# Nanobody substitutions against an EthD domain-containing protein

The target is an EthD domain-containing protein from Actinomycetes.

Target sequence: MIKYIALYKRPADAEDFDEKYFGSHLPLIDRTPGLLRQEVAHVTRTYVPGFLGDAEPYLIAELYFESEAAMKAAFKSPEWQAGGANLTEIGGMDLVAMFAAEIKEEL

Starting nanobody, numbered sequentially along the chain: QLQLVESGGGLVQAGGSLRLSCTASGSSDYMGWFRQGPGKEREFVAVINVKSGRAYYVDSVKGRFTISRDNAKNTLYLQMNSLKSEDTAVYYCAARVAIRYRVYVYWGKGTRVTVSS

Co-folded model of the target and the binder:
Amino acid sequence: MIKYIALYKRPADAEDFDEKYFGSHLPLIDRTPGLLRQEVAHVTRTYVPGFLGDAEPYLIAELYFESEAAMKAAFKSPEWQAGGANLTEIGGMDLVAMFAAEIKEEL
Amino acid sequence: QLQLVESGGGLVQAGGSLRLSCTASGSSDYMGWFRQGPGKEREFVAVINVKSGRAYYVDSVKGRFTISRDNAKNTLYLQMNSLKSEDTAVYYCAARVAIRYRVYVYWGKGTRVTVSS
Repeated sequence: MIKYIALYKRPADAEDFDEKYFGSHLPLIDRTPGLLRQEVAHVTRTYVPGFLGDAEPYLIAELYFESEAAMKAAFKSPEWQAGGANLTEIGGMDLVAMFAAEIKEEL
Repeated sequence: QLQLVESGGGLVQAGGSLRLSCTASGSSDYMGWFRQGPGKEREFVAVINVKSGRAYYVDSVKGRFTISRDNAKNTLYLQMNSLKSEDTAVYYCAARVAIRYRVYVYWGKGTRVTVSS
């Protein structure tokens, strides 16, 4: 199982960003083919400041796919591309770092 | 399971007005309108935060469209004024519900809006 991780640094207006993210972005991303689920969390504390430079992490989105092949196919879908266009429109692309990670152990 | 039923779509001349409605069978924290035009992907139009009443619009509809909600009727509205041919689309109501740590998005079946030139 593959996890796609989007880490957002703190936006200038956090409440405005949240309204746009939860209200417009999540519904579009939810349509992505092969997406098993998504989990979104606000960062409550940074324990080792400075690892990300001056960036203050604010919001983490985790998207689950069955495999790397499923994730790559999803990235080519028009639904994913519509979500990306929306993310740019709401200013999220200026705030985000993205990672893919393989889940090695399930507890 | 949240049910969403849209109504109010139809044929209208450019410059005209139309009001869409969406009745929800239960509560949600965000409700919004999305649209899918011919040959296009579904795009965001407008959203309202159910508690705060705060609204957000895509730039192309600002000043022309107004989203609102009747809390007593659990009904979402989209007032569409100064309609343009580019507003032709199937309009979908959507609602976001958060239960525990999970977020669920529910969609209506859509209502068609055609703007003639």

Every structure and binding outcome here is a prediction, and none is measured.

## Round 1

Binder R96 rests against target F22. What does R96G do?

It is computed to be strongly unfavorable, with no reliable binding pose. Glycine probably gives up packing and loosens the loop. The starting design remains the reference, the best design so far.

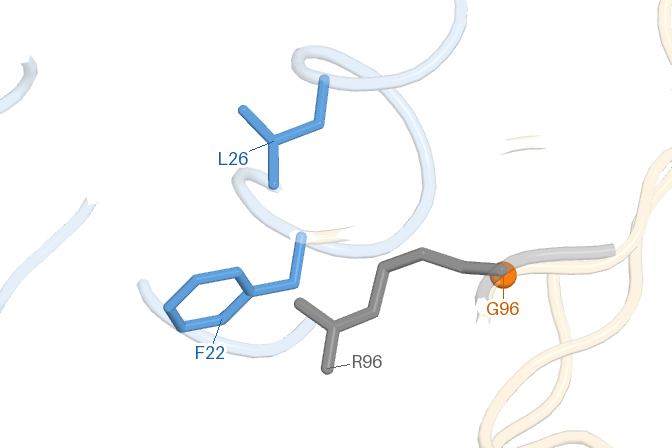
R96G on the reference pose near target F22 and L26, with the old side chain gray, the new orange and target residues blue. In every panel, a dashed line is a polar contact in that particular model; the text counts only contacts that most of the models share.

## Round 2

Binder R54 touches target E19 and forms a salt bridge with target E15. How does R54S fare?

The computed effect is strongly unfavorable, and the complex cannot be modelled with confidence. Serine is probably too short to reach these helical residues.

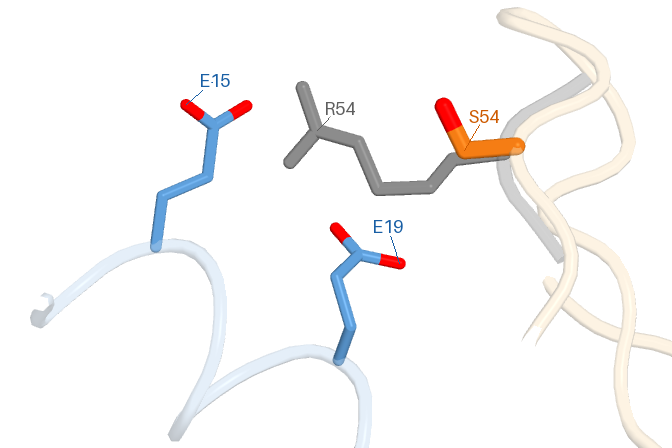
R54S on the reference pose, with target E15 and E19.

## Round 3

Binder Y56 lies against target K20. What follows from Y56R?

Arginine is computed to be highly unfavorable, leaving the binder's placement uncertain. It may replace aromatic packing along the lysine with repulsion between positive charges.

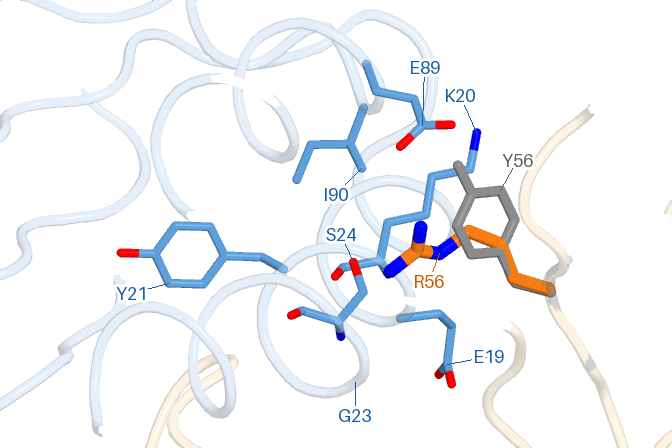
Y56R on the reference pose, with target K20 and its surroundings.

## Round 4

Binder A98 makes no consistent contact with the target. What does A98L do?

A98L is computed to be favorable and joins the reference. Leucine reaches target V40, binder Y101 gains a backbone hydrogen bond to that residue, and binder E41 gains a salt bridge to target R31 and contact with target A82. The added hydrophobic contact may settle the loop against the target's strand.

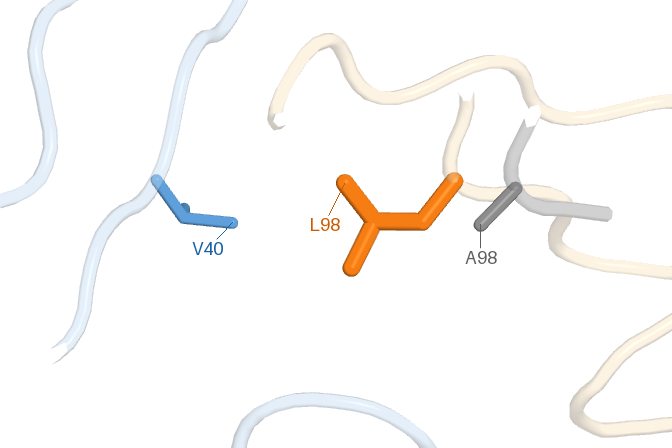
A98L beside target V40.

## Round 5

Binder V47 sits against G23 in a target helix. How does V47D compare with the reference?

The substitution is computed to be very unfavorable, and no dependable pose emerges. Aspartate would probably bury a charge against a surface that offers it no partner.

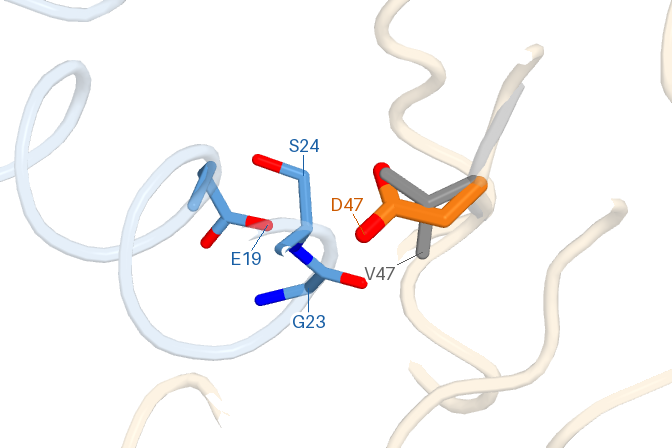
V47D on the reference pose, with target E19, G23 and S24.

## Round 6

Binder L98 touches target V40. What happens with L98W?

The computed result is unfavorable, so leucine stays. Tryptophan reaches target F22 as well as V40, but the contacts that binder Y101 and E41 gain in round 4 disappear. Its bulk may shift the loop away from the strand.

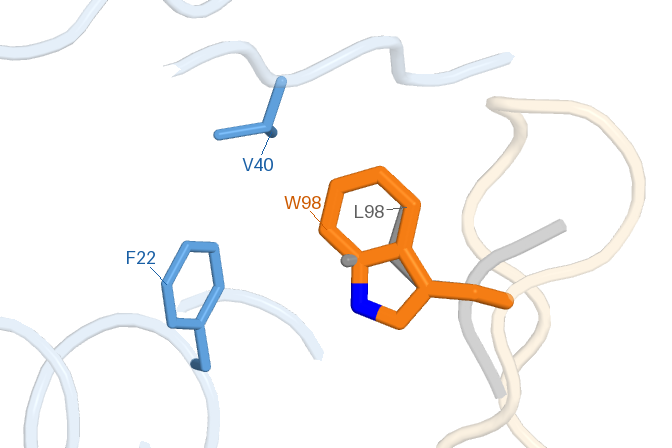
L98W with target F22 and V40.

## Round 7

Y56F removes the hydroxyl from the binder ring that meets target K20. What is the effect?

It is computed to be neutral, and the reference keeps tyrosine. Phenylalanine touches target E19 and K20, while binder E41 loses contact with target A82. The ring seems to matter more than its hydroxyl.

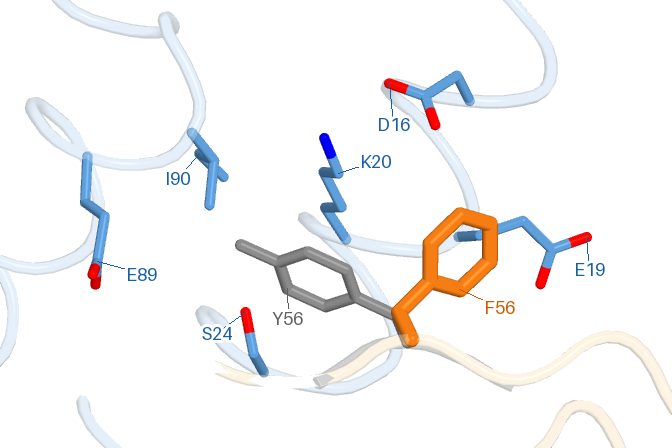
Y56F with target E19, K20 and nearby residues.

## Round 8

Binder R96 now only grazes target F22 and L26. What does R96I do?

Isoleucine is computed to be strongly favorable and is carried forward. It meets target P27, and binder L98 reaches target F22. The gain comes although binder Y30 loses its hydrogen bond to target E19, and binder E41 its links to target R31 and A82. A branched hydrocarbon probably suits this nonpolar patch better than charged arginine, while supplying packing that glycine cannot.

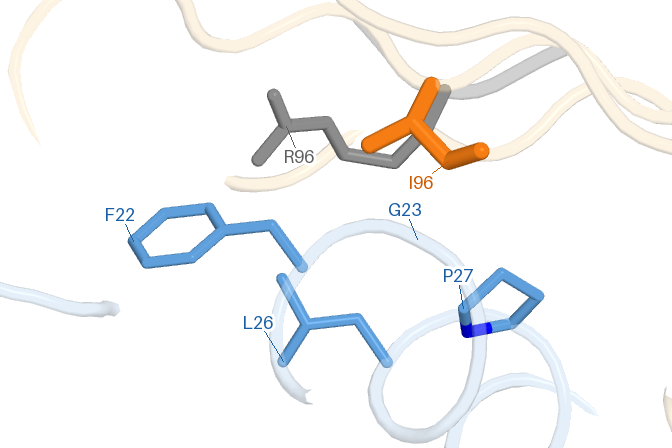
R96I with target F22, G23, L26 and P27.

## Round 9

Binder V103 contacts target L26, Q38 and V40, and its backbone hydrogen-bonds to that of Q38. How does V103Q fare?

This substitution is computed to be unfavorable, so valine stays. Glutamine still touches target L26 and V40 and bonds to the V40 backbone, but loses Q38. Binder Y101 loses its own backbone bond to V40 and its contact with target E39. Disrupted strand pairing probably outweighs binder E41's new contacts with target R31, E79 and A82.

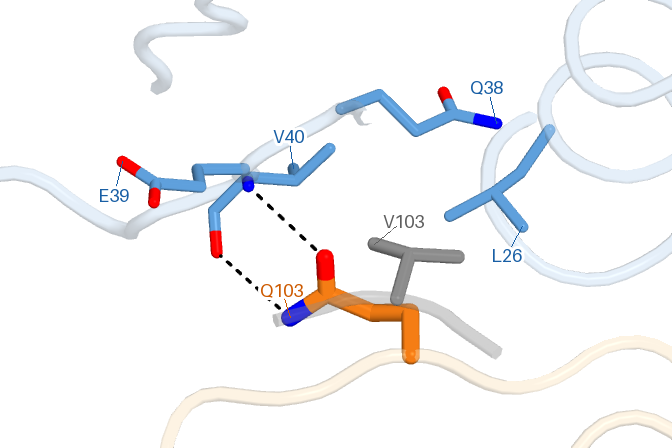
V103Q with target L26, Q38, E39 and V40.

## Round 10

With I96 in the binder, its Y56 still leans on target K20. What does Y56F do in this setting?

The computed outcome is essentially unchanged, and the reference stands. Phenylalanine keeps target K20 and adds E19, again suggesting that the hydroxyl contributes little.

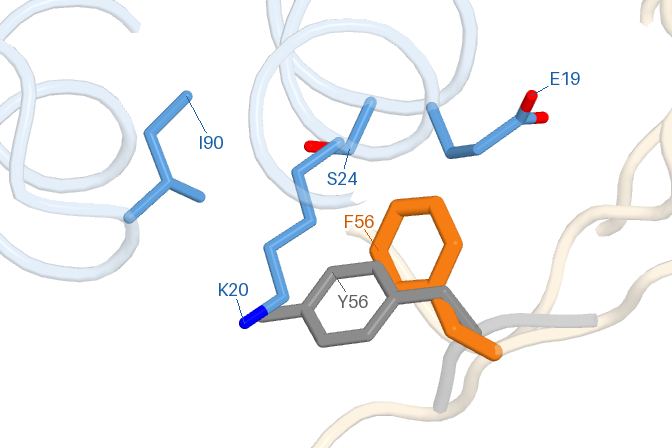
Y56F with target E19, K20, S24 and I90.

## Round 11

Binder Y101 touches target E39 and shares a backbone hydrogen bond with target V40. What comes of Y101G?

Glycine is computed to be favorable and enters the reference. The backbone bond survives, and binder Y30 regains its hydrogen bond to target E19. Binder positions 101 and 102 no longer touch target E39, and binder L98 leaves target F22. Without a side chain here, the loop may pair with the strand under less strain.

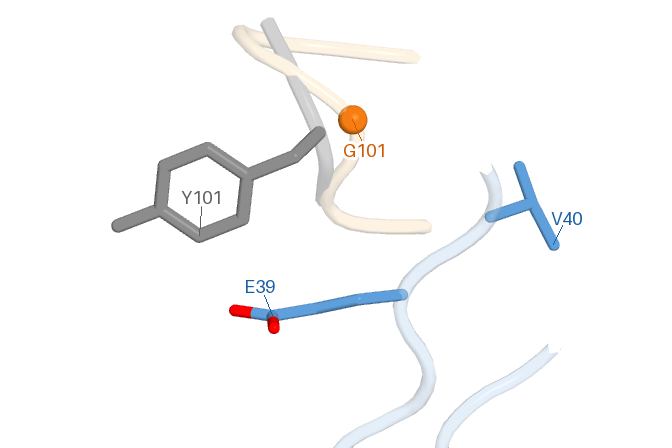
Y101G with target E39 and V40.

## Round 12

The reference now carries G101, and its Y56 remains against target K20. How does Y56F compare?

No appreciable change is computed, so tyrosine is retained. The phenylalanine ring contacts target E19 and K20 and apparently does the same job.

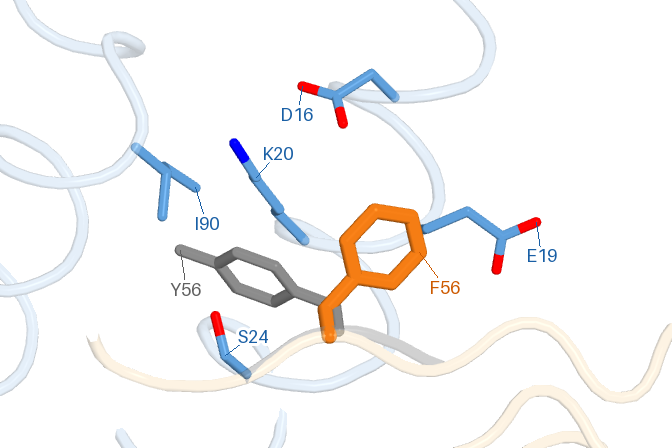
Y56F with target D16, E19, K20, S24 and I90.

## Round 13

Binder G101 meets the target only through a backbone hydrogen bond to V40. What does G101D do?

Aspartate is computed to be unfavorable and is not kept. The bond persists, but the new carboxylate presses against target E39, where like charges probably repel. Renewed contacts of binder L98 with target F22 and binder R102 with target E39 do not compensate.

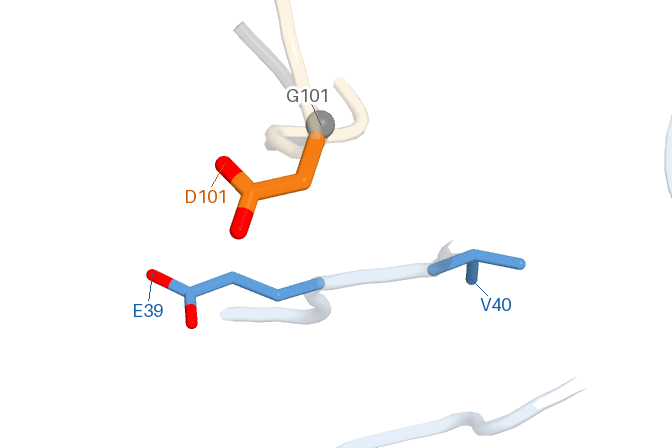
G101D with target E39 and V40.

## Round 14

G101F places an uncharged ring on the same binder residue, whose backbone pairs with target V40. What is the result?

The computed effect is unfavorable, and glycine stays. Phenylalanine preserves the backbone bond, and both it and binder R102 touch target E39. Since tyrosine, aspartate and phenylalanine all trail glycine, crowding or backbone geometry is a likelier shared cause than charge.

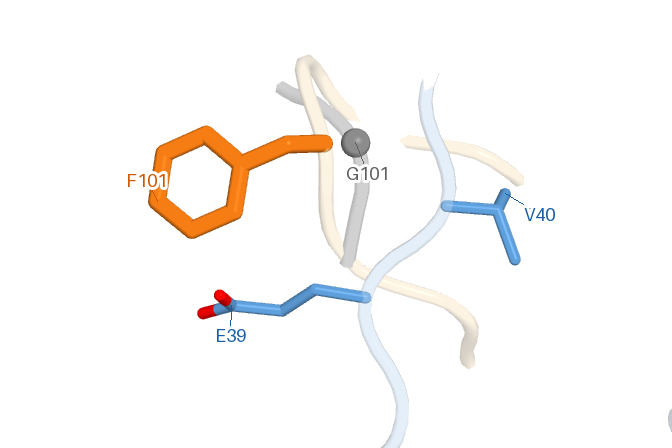
G101F with target E39 and V40.

## Round 15

Binder L98 now just brushes target V40. What happens with L98A?

The return to alanine is computed to be neutral, and the reference keeps leucine. Alanine has no lasting target contact. Leucine's advantage in round 4 seems to depend on context, perhaps fading once binder I96 and G101 help position the loop.

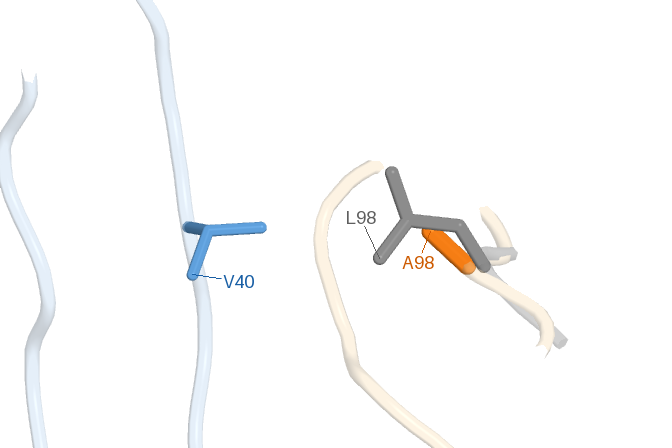
L98A beside target V40.

## Round 16

Binder R54 lies against target E15 and forms a salt bridge with it. How does R54Y fare?

Tyrosine is computed to make little difference, so arginine stays. The new residue hydrogen-bonds to target D16 and touches target E19, while binder Y56 gains contact with target S24 and I90. These interactions may offset the lost salt bridge in a way that short serine cannot.

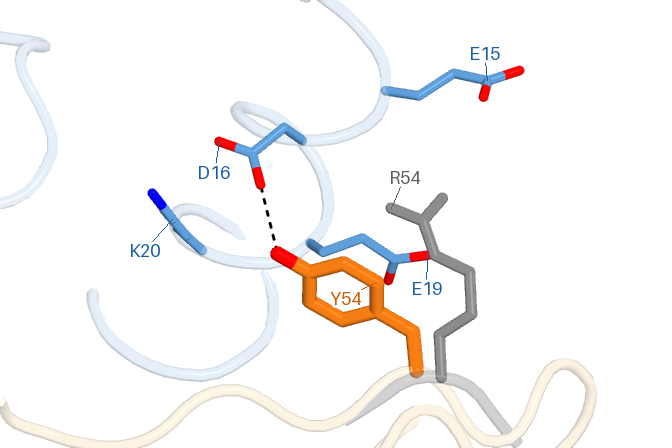
R54Y with target E15, D16, E19 and K20.

## The final design and what the target wants

The best design overall carries R96I+A98L+Y101G. It is computed to be far more favorable than the start, and its interface is predicted with confidence.

Final sequence: QLQLVESGGGLVQAGGSLRLSCTASGSSDYMGWFRQGPGKEREFVAVINVKSGRAYYVDSVKGRFTISRDNAKNTLYLQMNSLKSEDTAVYYCAAIVLIRGRVYVYWGKGTRVTVSS

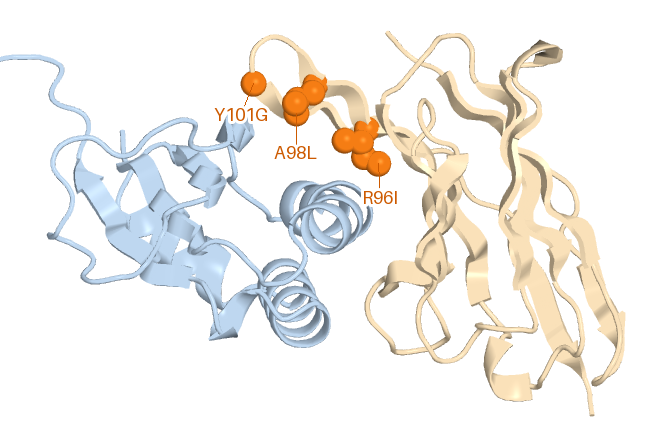
The final complex, with the target pale blue, the binder pale orange and R96I+A98L+Y101G shown as orange spheres.

The predictions favor nonpolar cover over the target's helical surface from F22 to L28, supplied by binder Y30, F34, F44, V47, I96, V103, V105 and W107. Isoleucine is the best residue tried at binder position 96. At the polar edge, binder Y30 and N49 hydrogen-bond to target E19. The models prefer a long side chain, arginine or tyrosine, at binder position 54, and an aromatic ring at 56 against target K20.

Along the target's strand, the predictions favor backbone pairing of binder G101 with target V40 and binder V103 with target Q38. Either leucine or alanine serves at binder position 98 in the final setting. The choices computed to be worth avoiding in the binder are aspartate at 47, serine at 54, arginine at 56, glycine at 96, tryptophan at 98, aromatic or acidic side chains at 101, and glutamine at 103.